The target is the GTP-dependent dephospho-CoA kinase of Desulfurococcales, or possibly one domain of it.

Target sequence: MKKTIPVLELPYYMRKTLSIPLSTLYISDKHEIKGLVVDYSVGDIVSRNMRSKYKVVDGKTKRTDIIKKPTSRKYITIVNPRGTISLNTRTLLKAYNIHGYFVKGEEDLIVIGIGCERKTRIVYGQPNIGVVVVDSNPYRMVNIIKTFKPNINVYD

Starting minibinder sequence: MKKKVTEKELKEAIEYVFKKDKDPKFQKAILDNLDEDKEYDDDEGKQYESFYSGLKLFINHFDSKKQ

Structure prediction before any mutation:
Amino acid sequence: MKKTIPVLELPYYMRKTLSIPLSTLYISDKHEIKGLVVDYSVGDIVSRNMRSKYKVVDGKTKRTDIIKKPTSRKYITIVNPRGTISLNTRTLLKAYNIHGYFVKGEEDLIVIGIGCERKTRIVYGQPNIGVVVVDSNPYRMVNIIKTFKPNINVYD
Amino acid sequence: MKKKVTEKELKEAIEYVFKKDKDPKFQKAILDNLDEDKEYDDDEGKQYESFYSGLKLFINHFDSKKQ
Repeated sequence: MKKTIPVLELPYYMRKTLSIPLSTLYISDKHEIKGLVVDYSVGDIVSRNMRSKYKVVDGKTKRTDIIKKPTSRKYITIVNPRGTISLNTRTLLKAYNIHGYFVKGEEDLIVIGIGCERKTRIVYGQPNIGVVVVDSNPYRMVNIIKTFKPNINVYD
Repeated sequence: MKKKVTEKELKEAIEYVFKKDKDPKFQKAILDNLDEDKEYDDDEGKQYESFYSGLKLFINHFDSKKQ
């Protein structure tokens, strides 16, 4: 089923800036920090290895069919095209009785979407290096998304 | 705290976003997603909460004078 979805699109000139860790990078082969509990984990490996209230996974290493994941946990599918923060990512911020989110597309920029709505602790993986822990600053995150461009995308 | 989003609040948010972005394709995409976002239709109010929160992403993007 195809959808046209409103997005905020990352300008290509900002990609190098956002490839730098948003906050403190912790070196960890296992993508974990023992004893640290966070509000959001973004990424399959950190979500498996760290304790978080909400988990955001893209399913690329797993099938896009989220039904095969453990049924004891509630997951909502959200659509977030590559290089964007979509209208659909908002469900993370209003989720109730939801354990996690399965992302069709890419979850990288969702960290910014979460951080611009609330002060919260987010962890995401830095491939082959470790994890980044962000205690979000909504004002900083809003300033980042002001550089984005409103657009529409077709996805799925 | 579970916030209830009223129809009035949703309408005001849509109007604000449409004032900031006049592109008819973008506006149509917003309205199309309001009609299609029924997967959480266990309560009429929950559709409003989900969509309203999505609009806040754009409101935050556009809002240069929010204090």

All structures and effects described here are predictions from a structural model, plausible but unverified by experiment.

The first mutant is Y40E, in the binder's second helix, where the tyrosine only grazes target T77. Were the binder to take on Y40E, the predicted result would be a large loss of binding. The model finds no reliable pose. So light a contact hardly explains this, though the ring may support the binder's own fold.

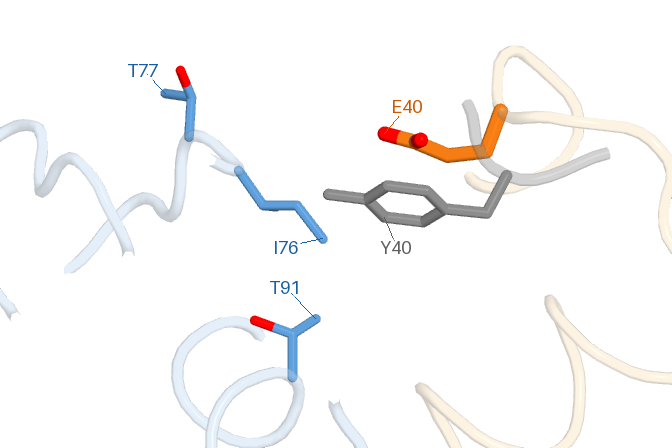
Y40E is shown beside target I76, T77 and T91, with the old side chain gray, the new one orange and target residues blue. Only one of the repeated predictions is pictured each time, with dashes for its possible hydrogen bonds; the description keeps to bonds found in a majority of the models.

L57T changes a leucine in the third helix that rests against target L8 and I85. Its predicted binding falls far below that of the best design so far, still the starting sequence. No convincing complex forms, probably because the shorter, more polar threonine cannot fill this hydrophobic site.

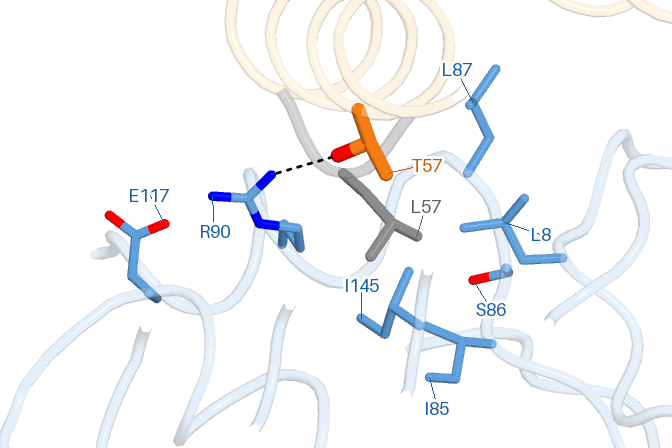
L57T is shown with target L8, I85, L87 and their neighbors.

S64V replaces a serine late in the third helix that brushes target K146. The computed effect on binding is strongly negative, and the binder's placement becomes uncertain. The contacts offer little explanation, although β-branched valine generally sits poorly in helices.

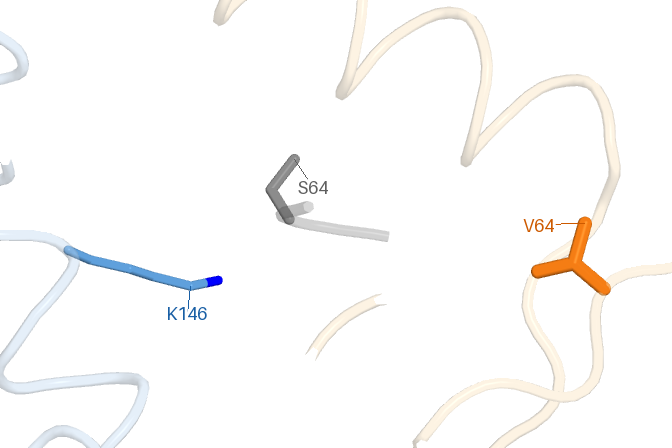
S64V is shown beside target K146.

I30Y/N60Y alters two helices. Binder I30 lies against target P6, while N60 hydrogen-bonds to target E117 and touches V142. With both tyrosines present, modelled binding appears greatly diminished, and no dependable pose emerges. Either ring could crowd the interface, but their effects cannot be separated.

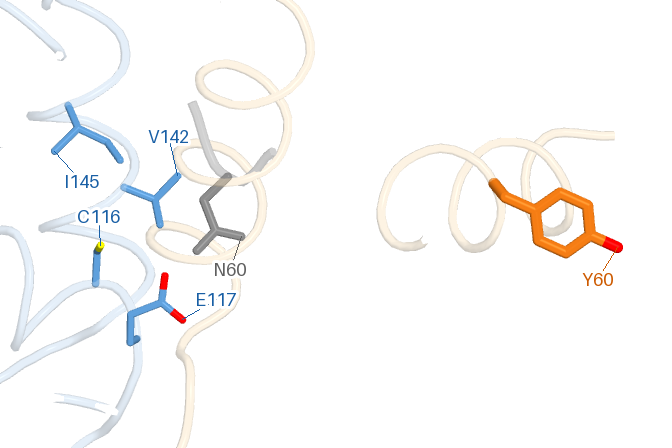
N60Y is shown with target C116, E117, V142 and I145.

F26Y adds a hydroxyl to a second-helix ring that sits on target P6 and I152. Were the binder to adopt it, a large loss of binding would be expected. The model cannot place this mutant with confidence, suggesting a snug, nonpolar site with little room for a hydroxyl.

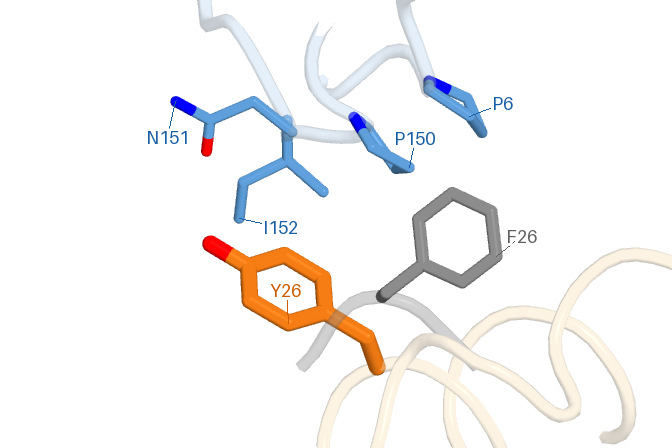
F26Y is shown with target P6, P150, N151 and I152.

H61I replaces a third-helix histidine that contacts target L8, K146 and P150 and hydrogen-bonds to the backbone of I145. In predicted binding, the mutant badly underperforms the best design so far. It has no settled pose. Isoleucine is hydrophobic, but it lacks both the flat ring and the hydrogen-bonding nitrogen that this site probably needs.

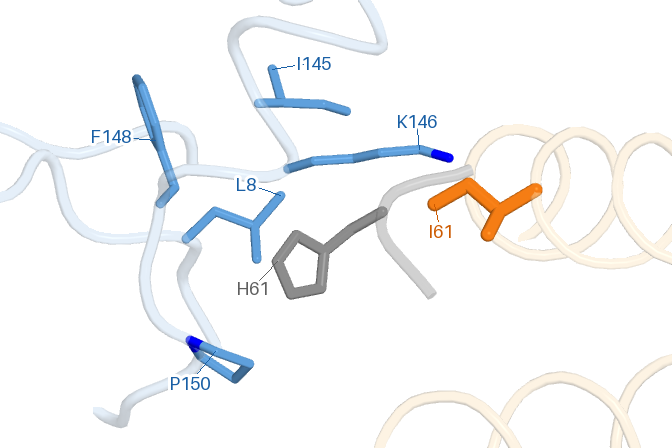
H61I is shown with target L8, I145, K146, F148 and P150.

F26G/E49R removes the ring lying on target P6 and I152 and reverses a third-helix charge that barely reaches target R90 and K94. The predicted effect on binding is sharply negative, with no trustworthy complex. Glycine may leave a cavity, and arginine may repel the target's basic residues. Either or both could be responsible.

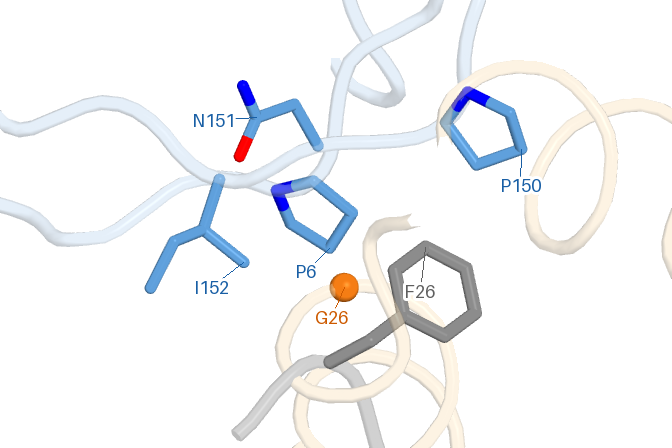
F26G is shown with target P6, P150, N151 and I152.

L57F puts an aromatic ring where the binder's leucine meets target L8 and I85. In its presence, computed binding appears much weaker, and the pose is unresolved. Since smaller threonine also fares badly, the site seems to select for shape as well as hydrophobicity.

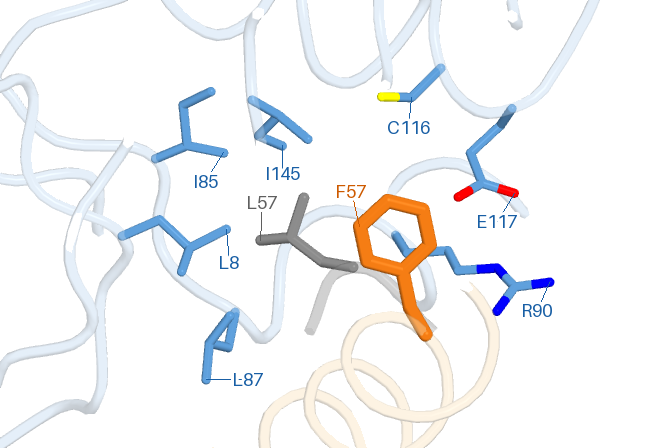
L57F is shown with target L8, I85, I145 and their neighbors.

L57R brings a long, charged side chain to that same contact with target L8 and I85. Were the binder to carry it, the predicted result would be a steep drop in binding. No reliable pose is found, even with acidic target E117 nearby. All three replacements are consistent with a nonpolar site fitted closely to leucine.

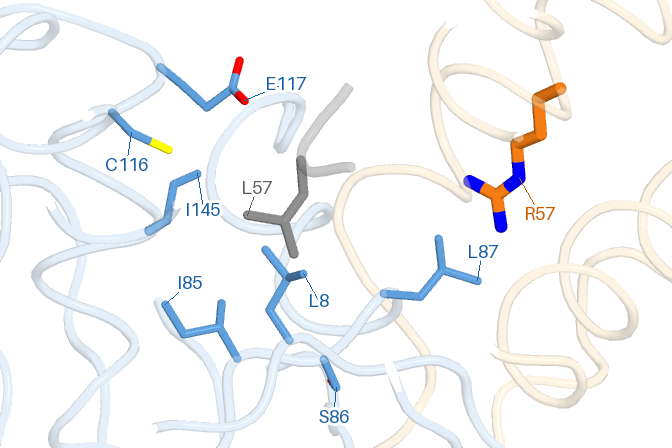
L57R is shown with target L8, I85, E117 and their neighbors.

D41F lies in the loop after the binder's second helix, where the aspartate has no lasting contact with the target. This mutant's predicted binding outperforms the best design so far. The ring settles against target A95, while binder N60 loses its hydrogen bond to E117. The added nonpolar contact plausibly outweighs that loss, and D41F is carried forward.

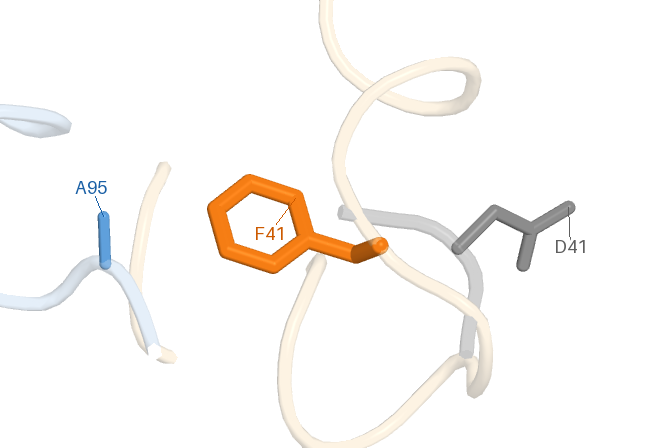
D41F is shown beside target A95.

F26I/N33D changes two second-helix residues. Binder F26 covers target P6 and I152, while N33 touches target L87 and hydrogen-bonds to the T4 backbone and, through its own backbone, to R90. The modelled effect on binding is severely negative, leaving no credible pose. Isoleucine may not match the ring's shape, and aspartate loses the amide's hydrogen-bond donor, but neither is tested alone.

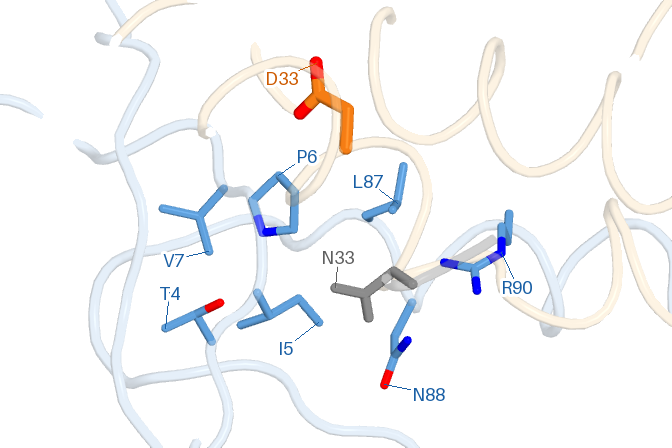
N33D is shown with target T4, L87, R90 and their neighbors.

K46V/K65L replaces two third-helix lysines. Binder K46 makes no steady contact, and K65 only skims target K146. With this pair, predicted binding appears enhanced. V46 now leans on target Y96, and L65 on K146. Added nonpolar contact and less charge repulsion could both help, though the credit cannot be divided. Both replacements join D41F.

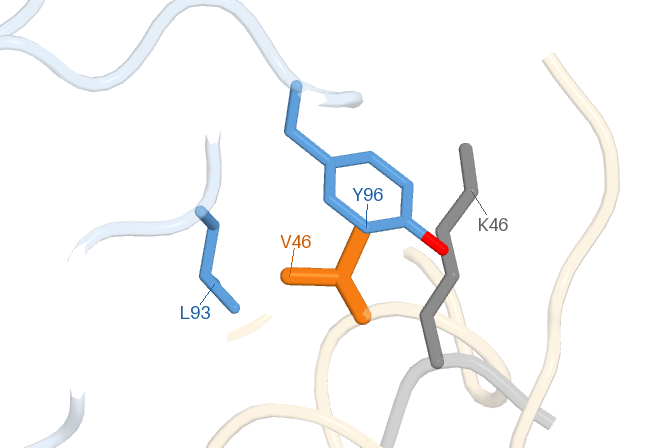
K46V is shown with target L93 and Y96.

A29S/N60D changes a second-helix alanine resting on target P6 and an asparagine touching target V142. Were the binder to take on both, the expected result would be a loss of binding. The pose shifts, with S29 hydrogen-bonding to target N151 and D60 only grazing R90. Binder K25 leaves target I152, and V46 leaves Y96. The new bond apparently cannot repay the lost packing, and the pair is dropped.

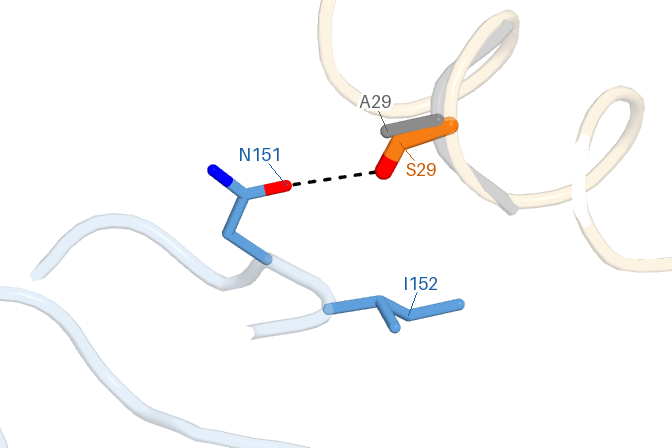
A29S is shown with target N151 and I152.

S50A removes the hydroxyl from a third-helix serine lying against target R90. In predicted binding, the mutant surpasses the best design so far. A50 keeps R90 and also reaches target L93, although binder S53 stops packing against R90. Alanine probably suits these nonpolar surfaces and steadies the helix, and S50A is kept.

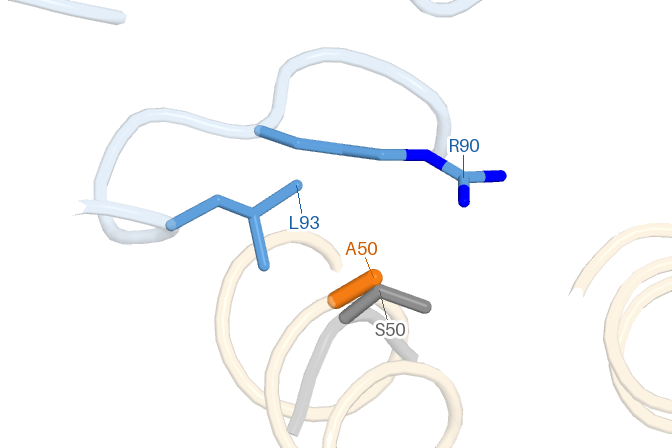
S50A is shown with target R90 and L93.

A29S/D42K pairs a change at the alanine on target P6 with a charge reversal at a loop aspartate that has no steady target contact. The computed effect on binding is negative. S29 retains P6 and hydrogen-bonds to target T4, while K42 finds no partner. The pose moves, letting binder F41 touch A95 and H61 touch I145. However, binder E36 leaves target K3, D37 loses its salt bridge to R90, and Y40 loses its hydrogen bond to the T77 backbone. These losses probably dominate, and neither replacement is kept.

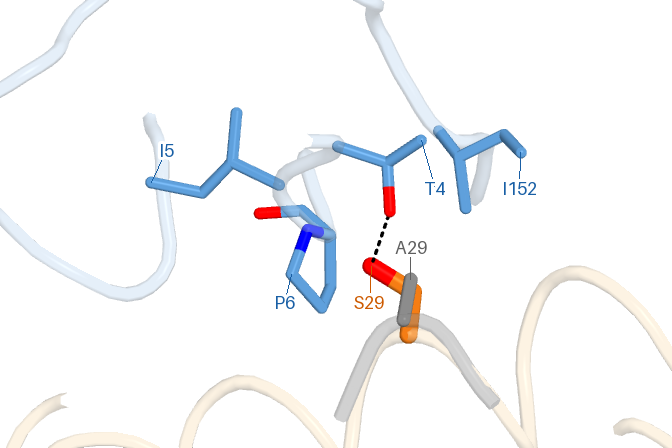
A29S is shown with target T4, I5, P6 and I152.

D42K alone tests that same unengaged loop aspartate. In its presence, modelled binding appears diminished. K42 reaches target Y96, and binder Y40, F41 and A50 gain contacts with L92, A95 and T91, respectively. Yet binder I30 leaves target L87, and the E36–K3 and D37–R90 pairings break again. Both mutants containing K42 lose these pairings, suggesting that positive charge here unsettles the neighboring acidic stretch. D42 stays.

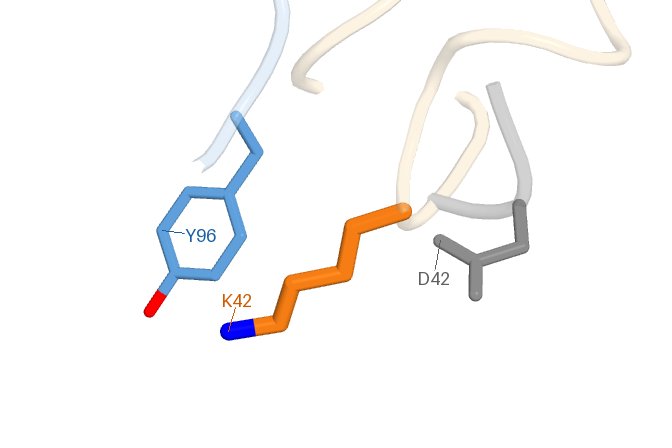
D42K is shown beside target Y96.

The best design overall is D41F/K46V/S50A/K65L, with a confidently modelled interface and far better predicted binding than the start.

Final sequence: MKKKVTEKELKEAIEYVFKKDKDPKFQKAILDNLDEDKEYFDDEGVQYEAFYSGLKLFINHFDSLKQ

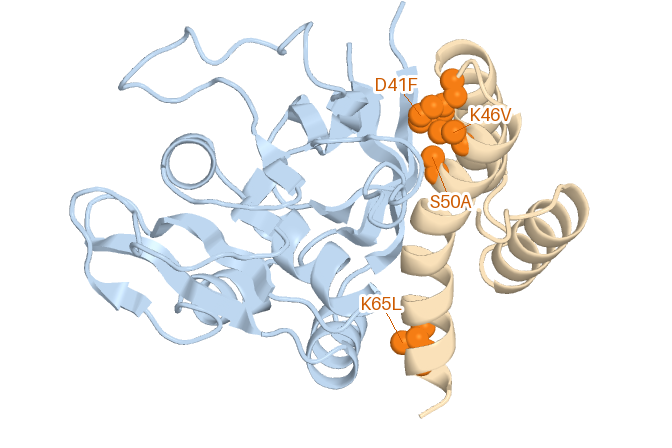
The final complex is shown with the target pale blue, the binder pale orange and the side chains that differ from the start as orange spheres.

Against this target, the predictions favor a closely fitted hydrophobic core. Binder F26, A29, I30 and F58 gather around target P6, F51 meets L87, L57 covers L8 and I85, and F62 touches P150. Phenylalanine at 26, leucine at 57 and histidine at 61, with its bond to the I145 backbone, are preferred over every alternative tried.

Around that core, the models favor keeping polar partners: binder N33 and Y40 for the target backbone at T4 and T77, and acidic E36 and D37 for target K3 and R90. The predicted gains come from nonpolar side chains at the margins. Binder F41 ends up against target I76 and R90, A50 against R90 and L93, and V46 against Y96. V46 is tested only alongside L65, whose contact with K146 does not persist in the final model.

The predictions argue against changing size or polarity at binder positions 26 and 57, and against glutamate at 40, lysine at 42 or valine at 64. They also disfavor new contacts that come at the cost of established packing or salt bridges.